Biochemist: The target is an enoyl-CoA hydratase/isomerase family protein from Bacillaceae. Its sequence, possibly a single domain, is MSNVVLGEKQGDGSLLITINRPEKRNAINYEVMERLGDVLSDAESDETVKMLMLTGRVDAAFCSGGDLSEFHTLPTEKEAYKMLSKMGMVVNKLATFPKPTAAFLNGTAVGEGAEFAAACDYRIARENSRFGFIQGK

Our 89-residue minibinder starts as MPLDLSRLSSEDTREQLALIVLLFQDARAEGLYPDKIEPRQLDKFFRAHFPDASPEERREGAEELADALNDLVDEGMSREEIREALESL

Computed backbone of the complex, before any changes:
Amino acid sequence: MSNVVLGEKQGDGSLLITINRPEKRNAINYEVMERLGDVLSDAESDETVKMLMLTGRVDAAFCSGGDLSEFHTLPTEKEAYKMLSKMGMVVNKLATFPKPTAAFLNGTAVGEGAEFAAACDYRIARENSRFGFIQGK
Amino acid sequence: MPLDLSRLSSEDTREQLALIVLLFQDARAEGLYPDKIEPRQLDKFFRAHFPDASPEERREGAEELADALNDLVDEGMSREEIREALESL
Repeated sequence: MSNVVLGEKQGDGSLLITINRPEKRNAINYEVMERLGDVLSDAESDETVKMLMLTGRVDAAFCSGGDLSEFHTLPTEKEAYKMLSKMGMVVNKLATFPKPTAAFLNGTAVGEGAEFAAACDYRIARENSRFGFIQGK
Repeated sequence: MPLDLSRLSSEDTREQLALIVLLFQDARAEGLYPDKIEPRQLDKFFRAHFPDASPEERREGAEELADALNDLVDEGMSREEIREALESL
């Protein structure tokens, strides 16, 4: 099974969604978009899910945006457009999600990663999430 | 013209609000930011529950609810205590 997006019910009514491409700084490819869309649809209809929490795998960025290597290597312009359209639909589904949503910014969020964070109702981060903030400054 | 926040008393709604309070309690305990709820973060919630209200009425309701939720964050209440407090909205 693909594990690029993990969904784990926490037992308290929250669902923790984790972008799991740490070797790619949790960049978003078509598979991430498809899996995230499926997880959101399932969570919307699941009465035991009261709140969504979105994060990246903890040893990497929150989300470094769209996977540019996949854009430049797509065989056709039609396929590139399809990926971009899917990204927009998933971001909108998150933004209009009918249950509370929170982003746990475990690291850097840029490009589409910043759009996902902005789409959530709540954003929780360390003071300097990009750099692993050193508290003694 | 304050909105009637007692309309937020359904069990499902109270569970959602309790999870939001617990989220910010945990954020505060771990030194994460922001550690308080901002009224505008409740905008989607108020549009869903009060679709016919004016934007000003929803904003004022969100300010009132955010204040109440932040008080619960400050008190460090348990999930059950939060649910009980939310019944009195």

Where is the site?

Structural biologist: It spans target strand residues, including M51 and Y122 through R126, and loops carrying D12, K50, P100 and D121. Every structure and outcome here comes from computing and scoring the complex, not from measurement.

Biochemist: What does L23G do in the binder's first helix?

Structural biologist: It ranks far worse than the start. Leucine packs against target M51, Y122 and I124; with glycine, no reliable binding arrangement emerges. Glycine probably both empties that hydrophobic contact and loosens the helix.

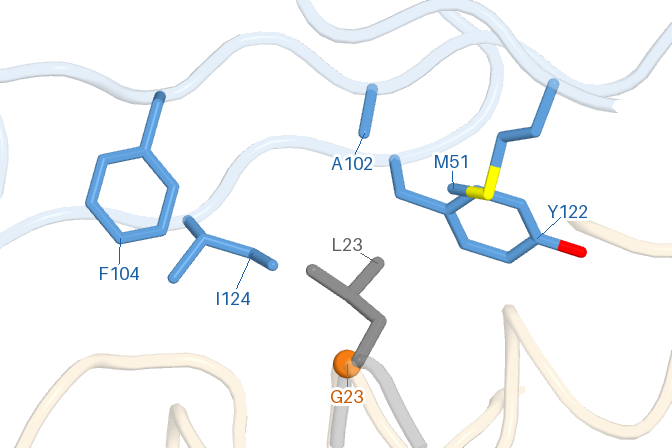
L23G near target M51, Y122 and I124, with the old side chain gray, the new orange and target residues blue. Throughout, dashed lines are the polar contacts of just the one model drawn; the text follows the consensus of the predictions, so the two can differ.

Biochemist: And E15A+I20H, in the same helix?

Structural biologist: The pair scores below the start. Alanine gives up the salt bridge to target K50. Histidine hydrogen-bonds to target Y122 but brings polarity into a greasy patch. Either mutation could be responsible.

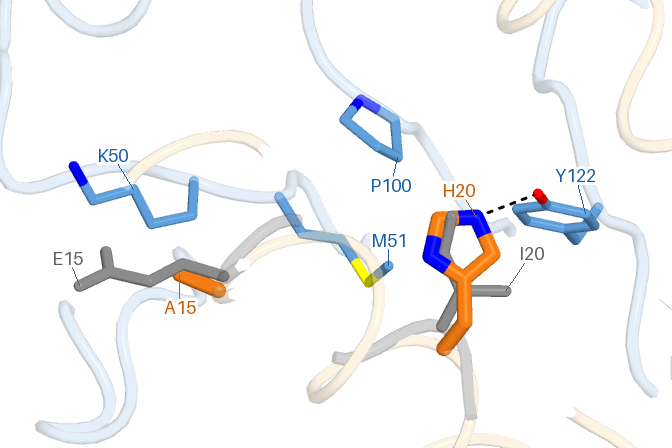
E15A+I20H with target K50, M51, P100 and Y122.

Biochemist: How about L23E+I37A?

Structural biologist: That variant comes out behind the start. Glutamate touches target F104 instead of M51, Y122 and I124, and a charge likely suits those surroundings poorly. Binder loop position 37 has no lasting target contact either way.

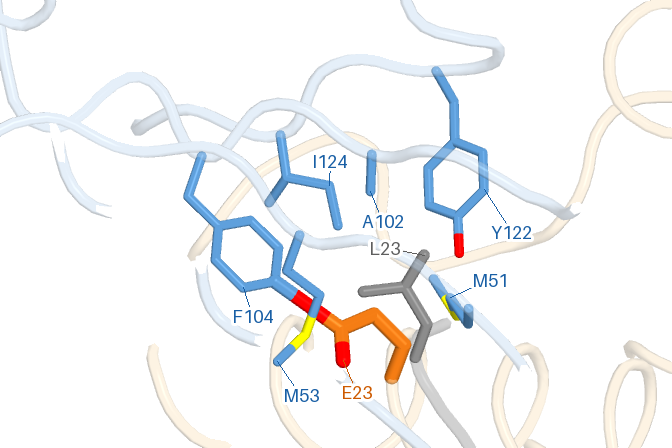
L23E amid target M51, F104, Y122 and I124.

Biochemist: What about I20L alone?

Structural biologist: It is inferior to the start by the score. Leucine keeps target Y122 but trades P100 for M51, suggesting that shape matters here as well as hydrophobicity.

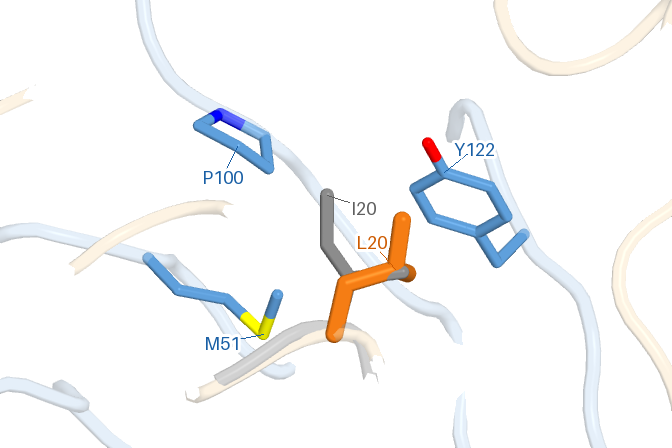
I20L beside target M51, P100 and Y122.

Biochemist: And K44A, in the second helix?

Structural biologist: The start ranks better. Lysine hydrogen-bonds to the backbone of target F97 and K99 and forms a salt bridge with D121. Alanine only grazes D121, lacking the reach and charge for those bonds.

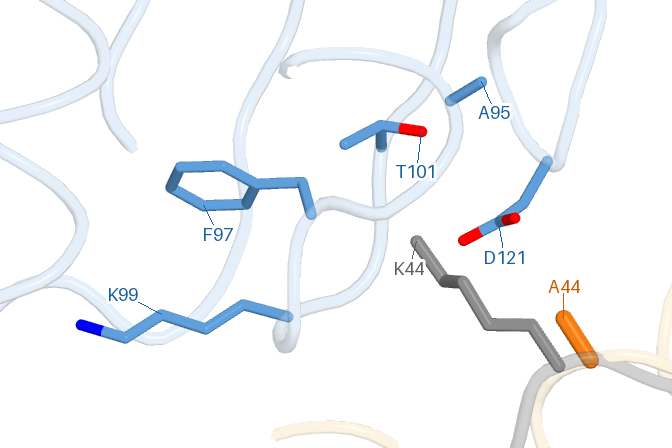
K44A with target F97, K99 and D121.

Biochemist: What happens with L19A+L23A+F24A?

Structural biologist: It scores far below the start. These first-helix side chains cover target D12, G13, K50, M51, Y122 and I124, whereas the alanines reach only M51. The lost packing probably explains it, though I cannot apportion the blame.

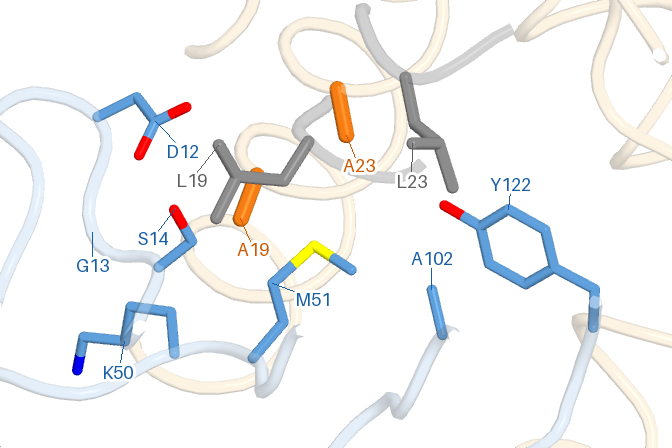
L19A+L23A near target D12, G13, K50, M51 and Y122.

Biochemist: And D12T, in the binder's first helix?

Structural biologist: It comes out ahead and becomes the best design so far. Threonine gives up aspartate's salt bridge and hardly reaches target K50. However, binder Q16 gains a hydrogen bond to that lysine's backbone and binder I20 picks up target M51, which binder L23 loses. Perhaps the helix seats more favorably.

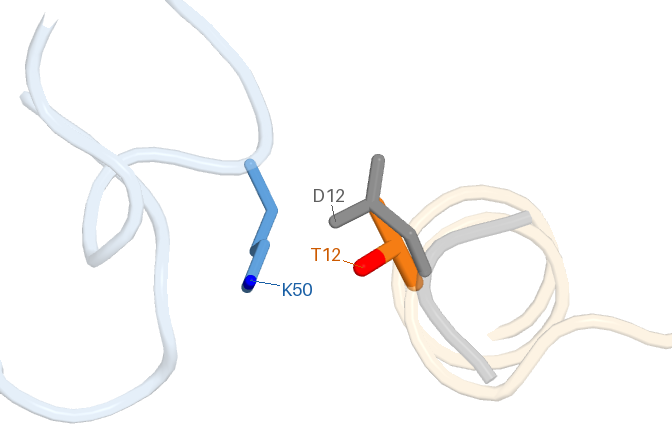
D12T beside target K50.

Biochemist: Building on that, F24P+F45Y?

Structural biologist: The combination ranks far worse. Proline keeps target Y122 but loses I124, while tyrosine, in the second helix, rests on target P100 as phenylalanine does. I suspect proline distorts the first helix, but neither mutation is isolated.

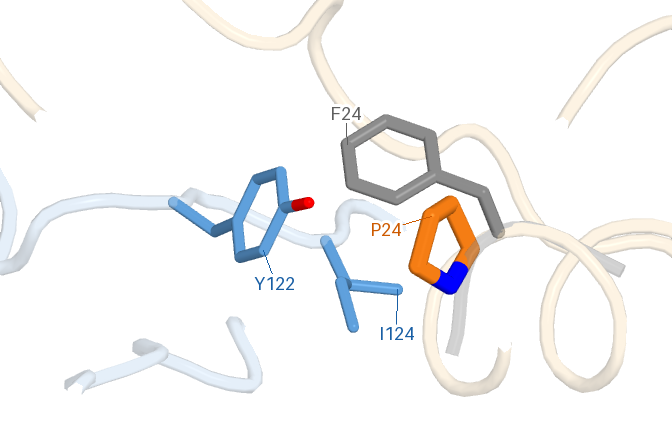
F24P with target Y122 and I124.

Biochemist: What of F24H+L32K+P34V, spanning the first helix and following loop?

Structural biologist: It is superior by the score, so all three carry forward. Histidine retains target Y122, lysine narrows leucine's broad contact to I124, and valine packs against I124, which proline only brushes. Binder L23 gains target A102, and binder Y33 hydrogen-bonds to target R130. No single mutation can claim the credit.

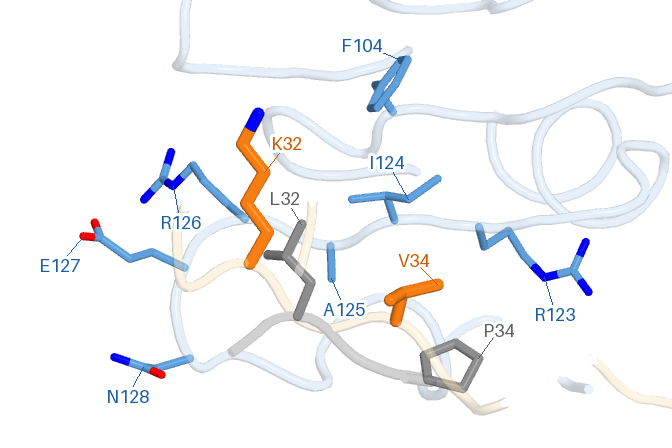
L32K+P34V near target F104 and R123 through N128.

Biochemist: And Q16N+I20W+L42F, across the first two helices?

Structural biologist: That falls far behind the best design so far, with no trustworthy placement on the target. Asparagine may be too short for glutamine's bond to the target K50 backbone, and tryptophan may crowd M51, P100 and Y122. Binder L42 only skims target Y122 beforehand.

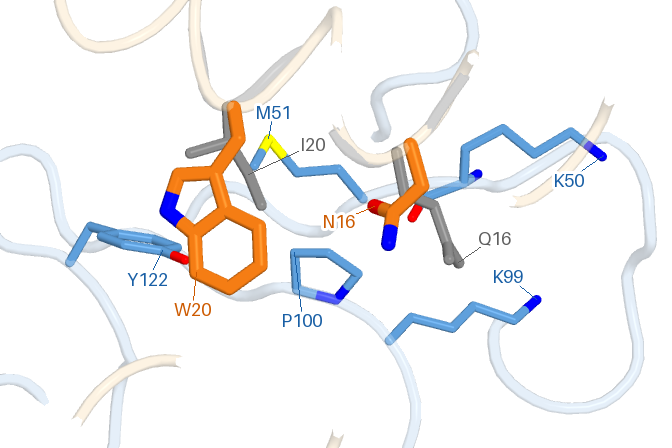
Q16N+I20W, overlaid on the earlier design's pose, with target K50, M51, P100 and Y122.

Biochemist: What does reversing the loop charge with K32D do?

Structural biologist: The ranking is about level, so lysine stays. Aspartate keeps target I124 and adds A125 and R126, while binder Y33 loses its hydrogen bond to target R130. The sign of the charge seems unimportant.

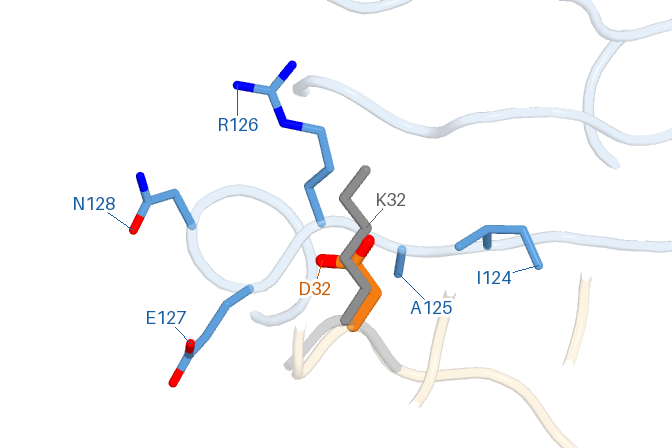
K32D alongside target I124, A125 and R126.

Biochemist: And E30R, in the first helix?

Structural biologist: It scores much the same and is not kept. Neither side chain holds a target contact. Binder Y33 lets go of target R130, apparently at little cost.

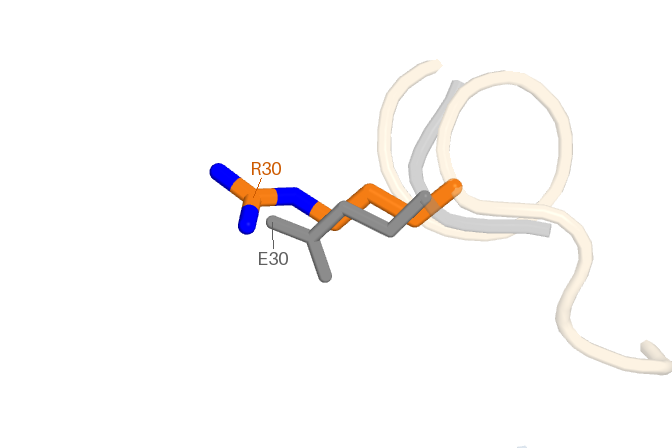
E30R, with no target residue close enough to draw.

Biochemist: How does Q41E fare in the second helix?

Structural biologist: It roughly ties, and glutamine remains. Glutamate lacks the amide hydrogen that bonds to the target D121 backbone, but packs against D121 and Y122. That bond looks dispensable.

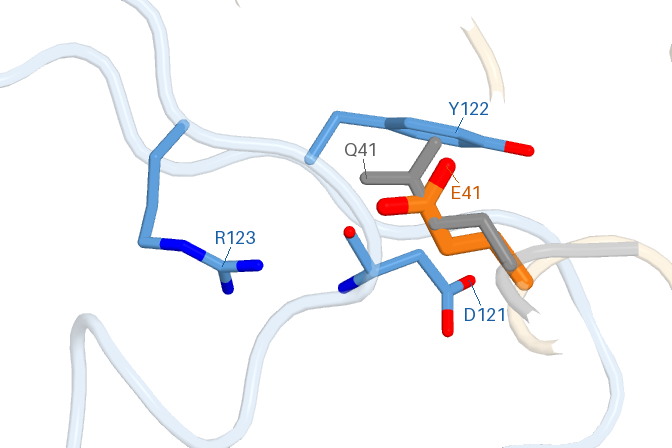
Q41E with target D121, Y122 and R123.

Biochemist: What about L19N+I20V?

Structural biologist: It ranks worse than the best design so far. Asparagine hydrogen-bonds to the target D12 backbone and valine keeps isoleucine's partners, but binder Q16 loses its bond to target K50. Reduced hydrophobic bulk in the first helix may outweigh the new bond.

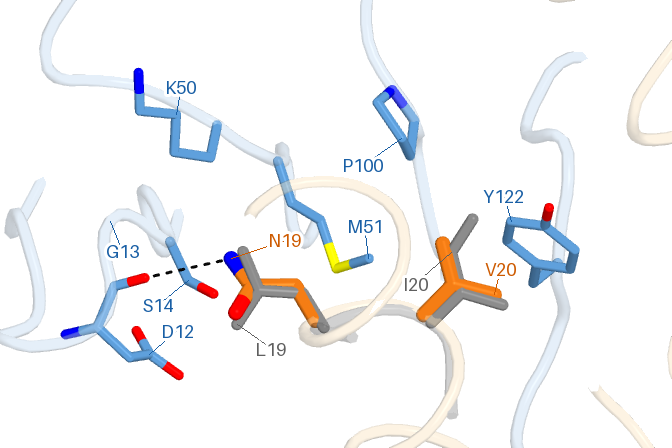
L19N+I20V near target D12, M51, P100 and Y122.

Biochemist: And E15M+A27L+G31E?

Structural biologist: That scores far below the best design so far. Methionine forfeits the salt bridge to target K50, leucine puts more bulk against I124, and glutamate replaces a loop glycine without engaging the target. Binder Y33 loses its backbone bond to target A125, so the loop may be displaced, though the cause is unresolved.

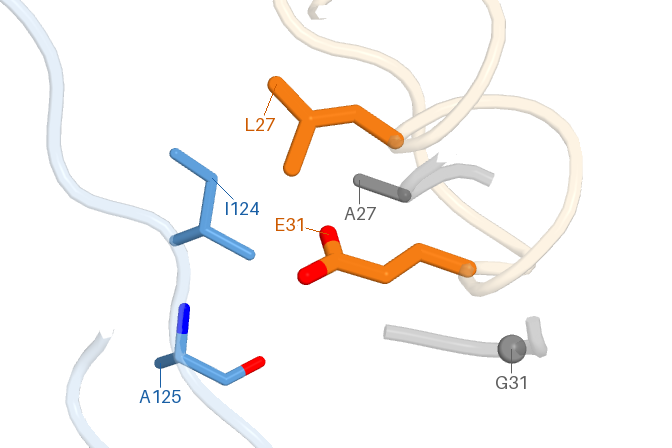
A27L+G31E beside target I124 and A125.

Biochemist: What happens with M1G+Y33M?

Structural biologist: It comes out ahead in the prediction, and both mutations are kept. The binder's first residue has no stable target contact either way. Methionine 33 preserves the backbone bond to target A125 and drops tyrosine's interactions with R130. The contacts do not explain the gain.

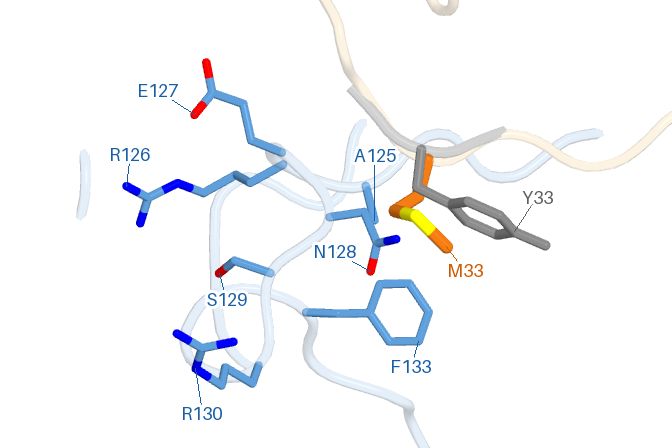
Y33M near target A125 through R130.

Biochemist: And R79T, in the fourth helix?

Structural biologist: The score hardly moves, so arginine stays. Threonine loses the hydrogen bond to the target D12 backbone, which appears to contribute little.

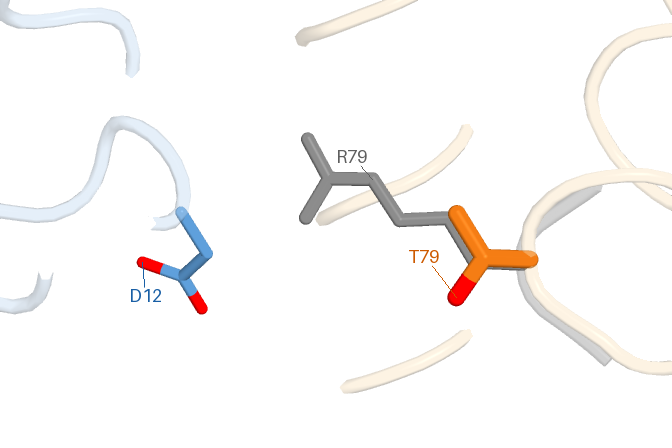
R79T with target D12.

Biochemist: What about K32E in the loop?

Structural biologist: It ranks about equal and is not adopted. Glutamate lies against target I124 just as lysine does, again suggesting indifference to charge.

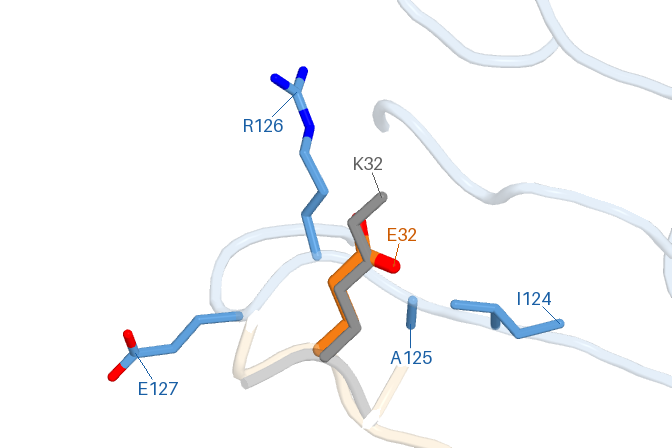
K32E near target I124 through E127.

Biochemist: Which design is best overall?

Structural biologist: The one carrying M1G+D12T+F24H+L32K+P34V+Y33M. It ranks far better than the start, with a confidently predicted interface, though real binding is unknown. Its sequence is GPLDLSRLSSETTREQLALIVLLHQDARAEGKMVDKIEPRQLDKFFRAHFPDASPEERREGAEELADALNDLVDEGMSREEIREALESL

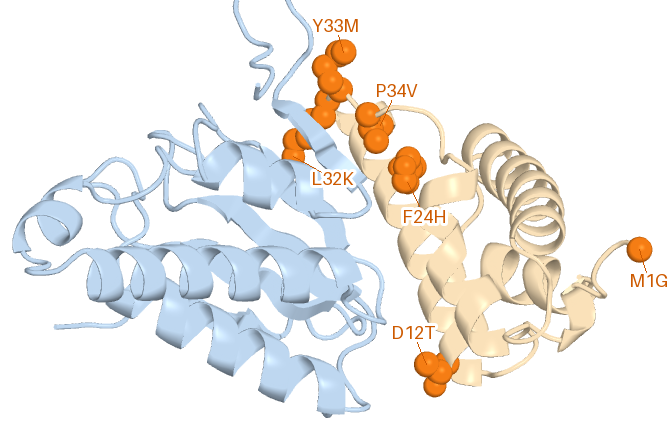
The final complex, with the target pale blue, the binder pale orange and side chains differing from the start as orange spheres.

Biochemist: So what does this target want from a binder?

Structural biologist: The predictions favor a hydrophobic helix face, with binder L19, I20 and L23 covering target M51, P100, Y122 and I124. Position 20 does best as isoleucine, and position 23 as leucine. Binder K44 supplies a long, positive side chain for target D121 and the nearby backbone.

With less certainty, since their mutations come in combinations, they favor keeping binder E15 and Q16 against target K50, a small residue at 27, and the backbone bond from 33 to target A125. Threonine is preferred over aspartate at binder 12, while 30, 32, 41 and 79 tolerate the mutations tried. Avoid shrinking the hydrophobic face or removing the K44 side chain, and be wary of charge at 23, tryptophan at 20 and proline at 24.